# A minibinder for a putative restriction endonuclease domain-containing protein

Target sequence: MKNEVHEPDFTYGGQYTYADYLQWTIDERLELINGKIFKMSPGPNRVHQSLTGSIYVFLFNFLKHKSCKVFIAPFDIRLPRKSKEDKDIITVVQPDVCVVCDSEKIDDKGVVGAPDIVVEVLSPGNNAKELKYKYEVYEESGVKEYWIVSPQNKTFLIYTLKEGQFQPSKLMTSGDTITTSILPGFVLDLTELFDDLD

Starting binder: HSIFSHQYDLLQSMVNEVIAKADGSDPEAQALIANGQELVAWAQKVISDEEAGIEPTEKQEAEEDVLMEAVMKAFAQIVKYLKRLAAQ

All structures and binding effects described here are computed predictions, and none has been measured.

## Round 1: Q7->E

The starting binder is our initial reference. Its Q7, in helix 1, only grazes target Y159. Changing it to glutamate brings a large predicted loss.

The binder can no longer be placed reliably on the target. Since the two side chains are nearly the same shape, the likely problem is a negative charge partly shielded from water.

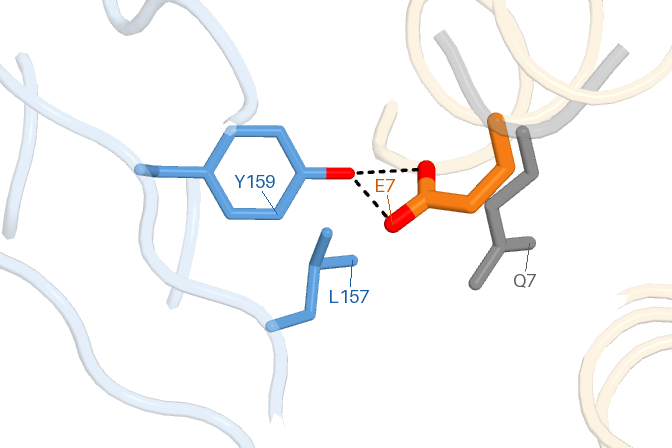
Q7->E near target L157 and Y159, with the old side chain gray, the new one orange and target residues blue. The close-ups each come from a single predicted structure, whose polar contacts are dashed; some don't hold up in repeat predictions, and the text doesn't count them.

## Round 2: D65->Y

D65, in binder helix 3, rests against target N127 and hydrogen-bonds to the backbone of A128. With tyrosine here, the modelled interface deteriorates sharply.

The tyrosine meets target N126, N127 and L131 and bonds to the S123 backbone instead, while binder I3 and M68 lose contacts. The bulky ring probably disturbs a close fit that aspartate allows.

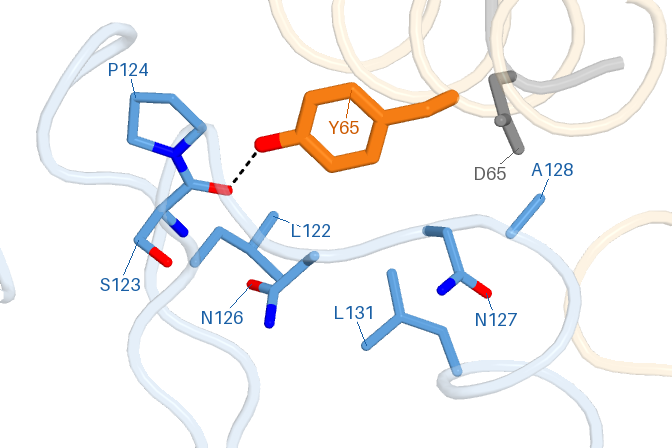
D65->Y with target S123, N126, N127, A128 and L131.

## Round 3: E61->R

Arginine reverses the charge of E61, a helix 3 residue that forms a salt bridge with target K129. The predicted effect is strongly negative.

R61 finds no lasting partner, and binder I3, F4 and M68 lose some packing. Replacing attraction to the lysine with repulsion plausibly loosens this whole region.

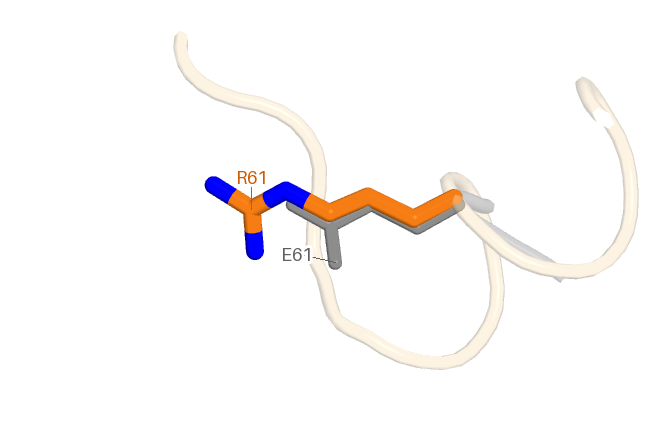
E61->R, with the old binder overlaid on the new pose and no target residue near enough to draw.

## Round 4: V79->H

Further along helix 3, V79 lies against target L171 and T173. Histidine in its place produces a large predicted loss.

It touches the same residues, so the contacts alone do not explain the result. A polar ring may suit the leucine surface less well than an aliphatic side chain does.

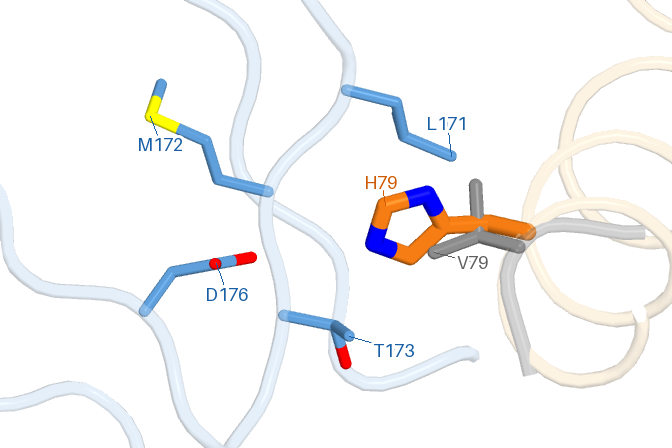
V79->H among target L171, M172, T173 and D176.

## Round 5: E64->D

This mutation shortens E64, which just brushes target A128 from helix 3. The modelled interface is essentially unchanged, and the reference keeps E64.

Aspartate retains both the charge and the glancing contact, so the extra length seems to matter little.

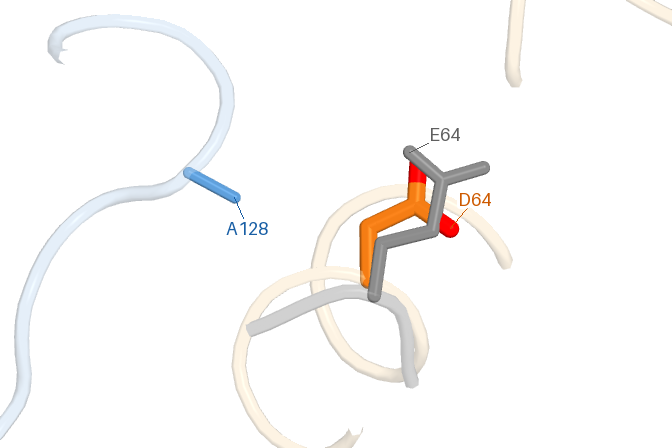
E64->D beside target A128.

## Round 6: H1->R

At the binder's N-terminus, H1 hydrogen-bonds to target E139 and touches Q165. Substituting arginine has a neutral predicted effect and is not carried forward.

R1 gives up those interactions and merely skims target Y135, which suggests that this probably mobile terminus contributes little.

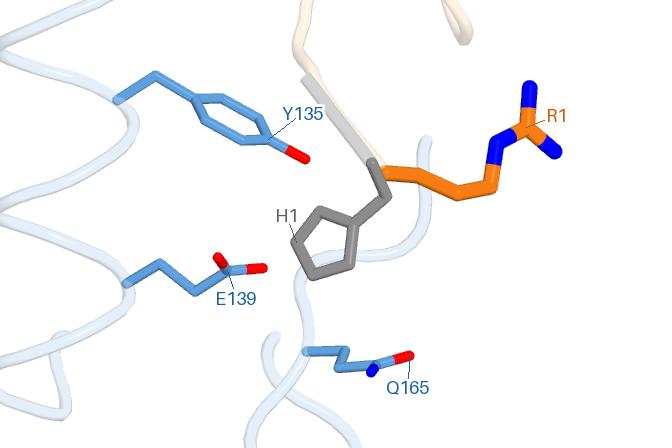
H1->R with target Y135, E139 and Q165.

## Round 7: I3->E

I3, in helix 1, nestles among target L131, K132, Y135 and Y159. When it becomes glutamate, the predicted effect is severely negative.

No dependable binding arrangement emerges. Despite the nearby lysine, this pocket is largely hydrophobic, and it probably cannot repay the cost of stripping water from a carboxylate.

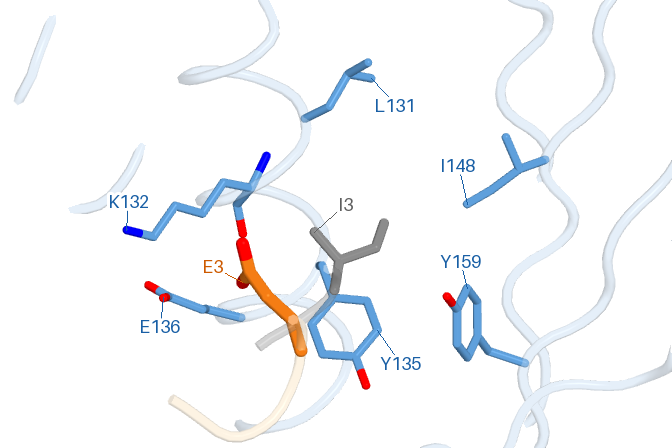
I3->E amid target L131, K132, Y135, E136, I148 and Y159.

## Round 8: E69->Q

From helix 3, E69 hydrogen-bonds to the target backbone at G125 and N126. Its amide counterpart, glutamine, gives no appreciable predicted gain or loss, so E69 stays.

Q69 has only faint contact with target N126 and Q152, and binder M68 comes away from N126. The original bonds appear dispensable, perhaps because water readily replaces them.

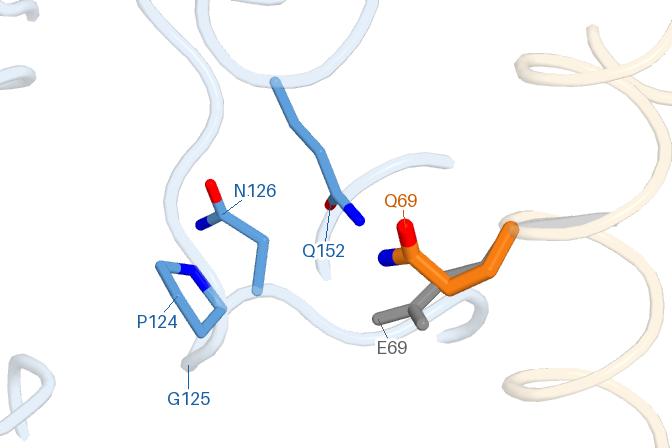
E69->Q near target P124, G125, N126 and Q152.

## Round 9: L10->F

Phenylalanine replaces L10, a helix 1 residue in marginal contact with target L157. The modelled interface deteriorates greatly.

The ring does settle against target L157 and S169, and some contacts form elsewhere, but binder M68 loses target N126 and binder V79 loses T173. The added bulk may shift how helix 3 sits, outweighing the local packing.

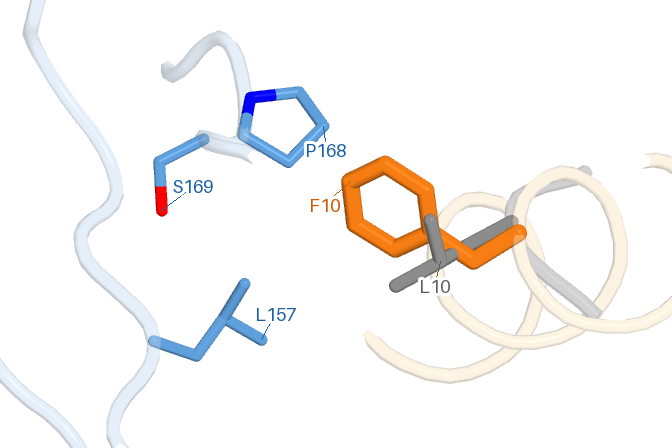
L10->F with target L157, P168 and S169.

## Round 10: I3->W

Here tryptophan takes the place of I3 among target L131, K132, Y135 and Y159. A large predicted loss follows.

W3 keeps all those neighbours and reaches target I148, while binder Q7 gains a hydrogen bond to Y159, so the contacts offer no clear cause. Taken with the glutamate result, this suggests a pocket selective for both hydrophobicity and size.

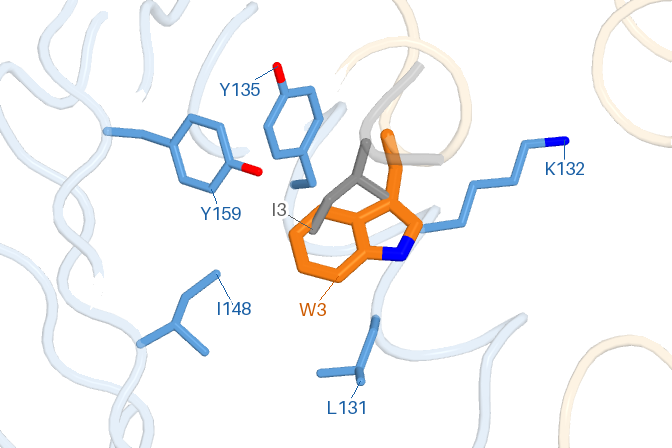
I3->W amid target L131, K132, Y135, I148 and Y159.

## Round 11: V79->Y

V79, seated on target L171 and T173, now becomes tyrosine. The predicted effect is heavily negative.

Y79 keeps T173 and hydrogen-bonds to target D176, but leaves L171. Binder K83 also loses its bond to T173, and binder M68 and A76 shed contacts. As with histidine, a rigid ring with a polar group seems a poor match for this spot.

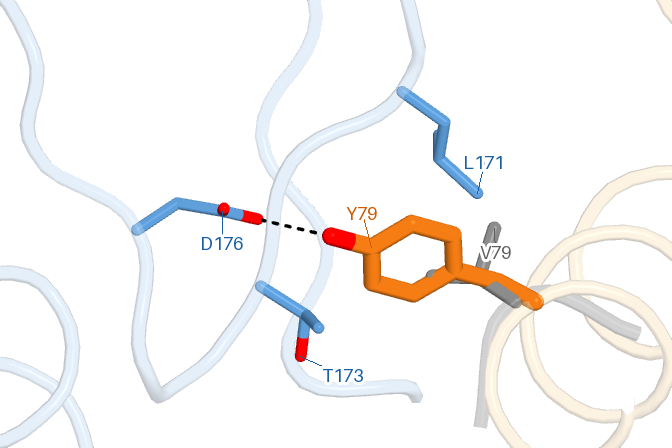
V79->Y beside target L171, T173 and D176.

## Round 12: D65->E

Glutamate adds a methylene to D65, which contacts target N127 and bonds to the A128 backbone. The result is a predicted loss, though smaller than with tyrosine.

E65 preserves the backbone bond and lies along target N126, N127 and A128, but binder M68 parts from N126 and L131. Both substitutions suggest that a short side chain lets helix 3 sit closer.

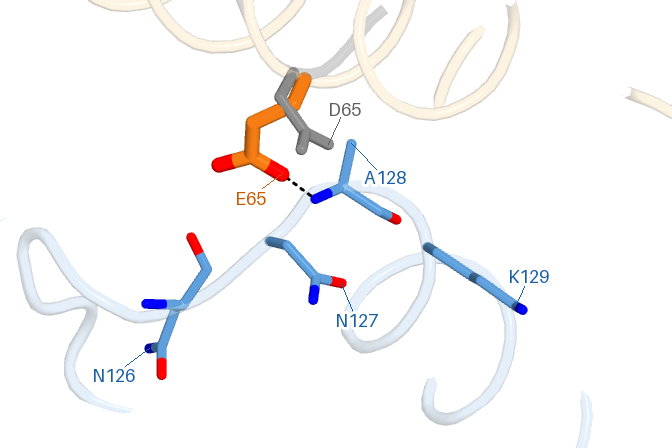
D65->E with target N126, N127, A128 and K129.

## Round 13: K80->R

K80, in helix 3, has no persistent contact with the target. With arginine there, the modelled interface improves, and this variant becomes the reference.

R80 hydrogen-bonds to the backbone of target N153. Binder A76 loses its contact with that residue, while binder M72 picks up target L122. The longer reach and multiple donors of arginine probably let it engage a carbonyl that lysine cannot hold.

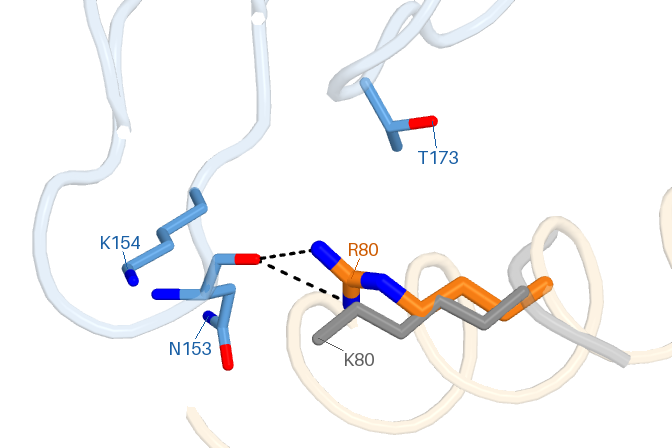
K80->R near target N153, K154 and T173.

## Round 14: H6->S

H6, in helix 1, lies against target Y135, Y159 and P168 and hydrogen-bonds to Y135 and the F166 backbone. Trimming it to serine yields a predicted gain, and S6 joins R80 in the reference.

S6 touches and hydrogen-bonds to target Y159. Binder Q7 now bonds to that tyrosine too, although I3 loses touch with it. The smaller residue may relieve crowding and let polar groups gather around the tyrosine hydroxyl.

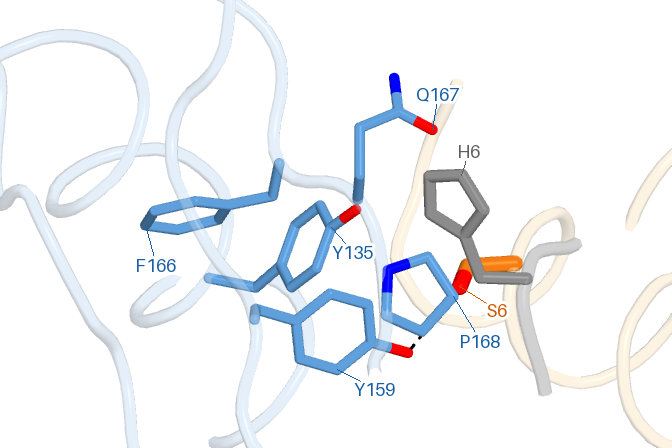
H6->S with target Y135, Y159, F166, Q167 and P168.

## Round 15: E69->K

In the current reference, E69 makes only light contact with target G125 and Q152. Reversing its charge with lysine leaves the modelled interface about as good as before, and the mutation is not kept.

K69 bonds to the backbone of target P124. With acid, amide and amine all faring alike, this position looks permissive toward polar residues.

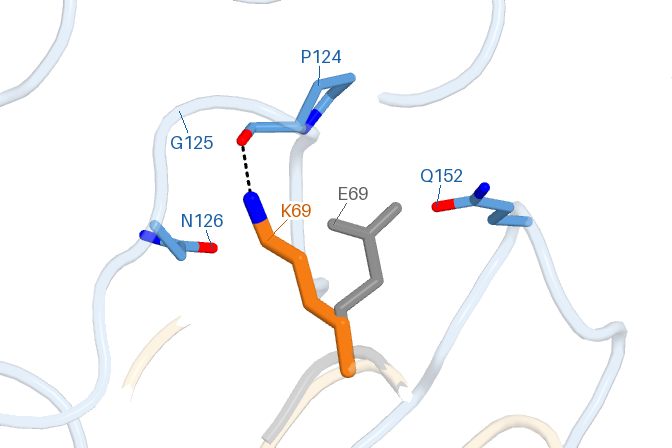
E69->K near target P124, G125, N126 and Q152.

## Round 16: V79->L

Leucine extends V79, whose target partner is now L171 alone. The predicted effect is neutral, and valine remains.

L79 covers target L171, M172 and T173, while binder K83 exchanges its hydrogen bonds to T173 and S174 for simple packing against T173. These changes may cancel. The site apparently accepts extra aliphatic bulk more readily than the histidine or tyrosine ring.

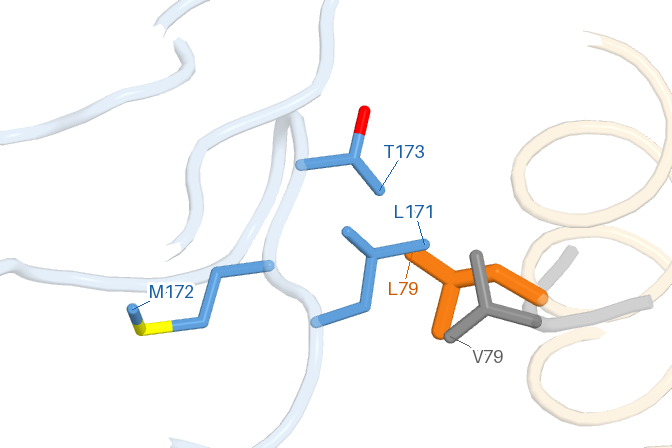
V79->L beside target L171, M172 and T173.

## Round 17: H1->R

Arginine replaces H1 again, now in a reference where the histidine's only contact is a hydrogen bond to target E139. The modelled interface neither improves nor deteriorates noticeably, so H1 is retained.

R1 just grazes target Y135 and E139, again implying that little depends on the terminal bond.

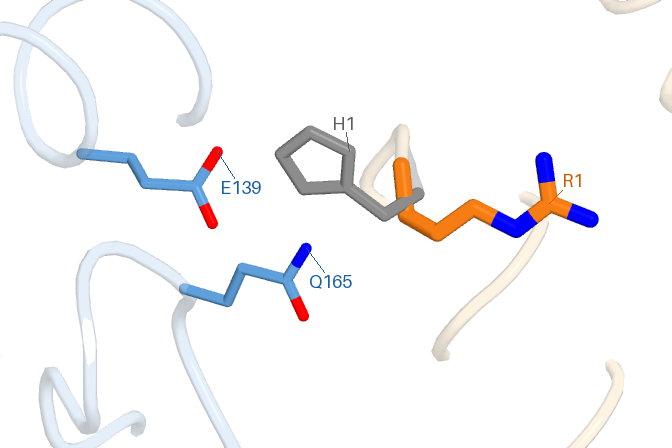
H1->R with target E139 and Q165.

## Round 18: F75->Q

F75, in helix 3, leans on target L171. Exchanging it for glutamine has a positive predicted effect, and the mutation enters the reference.

Q75 scarcely reaches L171. Elsewhere, binder I3 regains target Y159 and binder M68 loses L131. The local contacts do not explain the gain, but removing the ring may let the helices settle more comfortably.

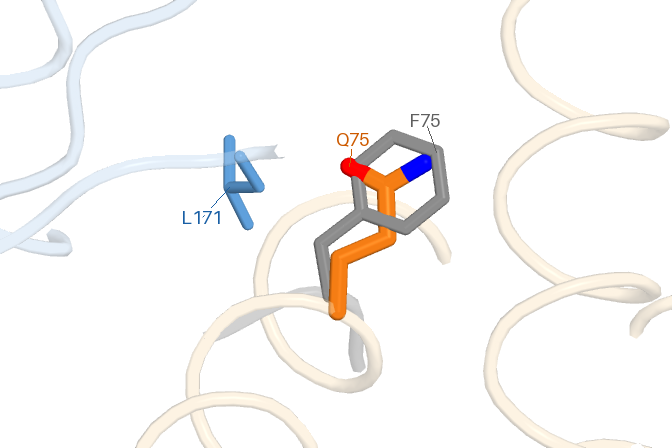
F75->Q beside target L171.

## The design with K80->R, H6->S and F75->Q

The best design in the series carries these three mutations, which together give a large predicted gain over the start.

Final binder: HSIFSSQYDLLQSMVNEVIAKADGSDPEAQALIANGQELVAWAQKVISDEEAGIEPTEKQEAEEDVLMEAVMKAQAQIVRYLKRLAAQ

Its complex is modelled with confidence. Binder R80 now hydrogen-bonds to target T173 and the backbones of N153 and K154, while binder L10 and M14 rest on target L157 and L171, respectively.

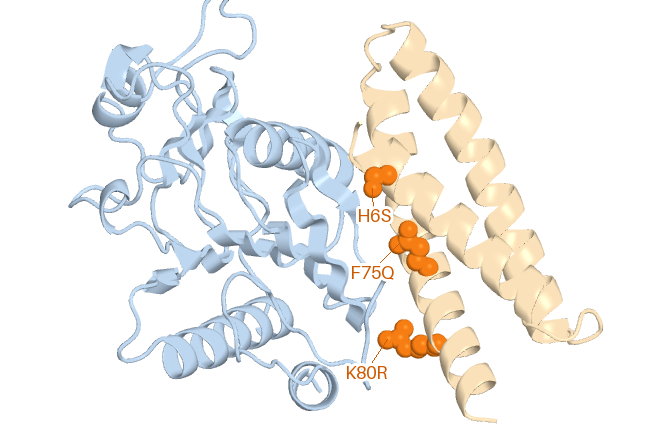
The whole final complex, with the target pale blue, the binder pale orange and the side chains changed by H6->S, F75->Q and K80->R as orange spheres.

## What this target wants from a binder

Binder helices 1 and 3 carry most of the modelled interface. On helix 1, the predictions favor medium-sized aliphatic residues: I3 in the target pocket of L131, K132, Y135 and Y159, and L10 beside target L157. Near target Y159, they favor a small polar S6 and an uncharged Q7.

On helix 3, they favor acidic E61 opposite target K129, short D65 at the target's A128 backbone, and valine or leucine at position 79 over target L171. Arginine is preferred to lysine at position 80, where it reaches the target's N153 backbone, and glutamine to phenylalanine at 75. Binder F4 and E50 also engage target K132, and binder K83 pairs with target D176, but no mutation tests their importance. Binder positions 1, 64 and 69 tolerate the polar substitutions tried.

The predictions argue against negative charge at binder positions 3 and 7, positive charge at 61, longer side chains at 65, and aromatic rings at 3, 10, 65 and 79. On this surface, a side chain's fit appears to matter more than how much of the target it touches.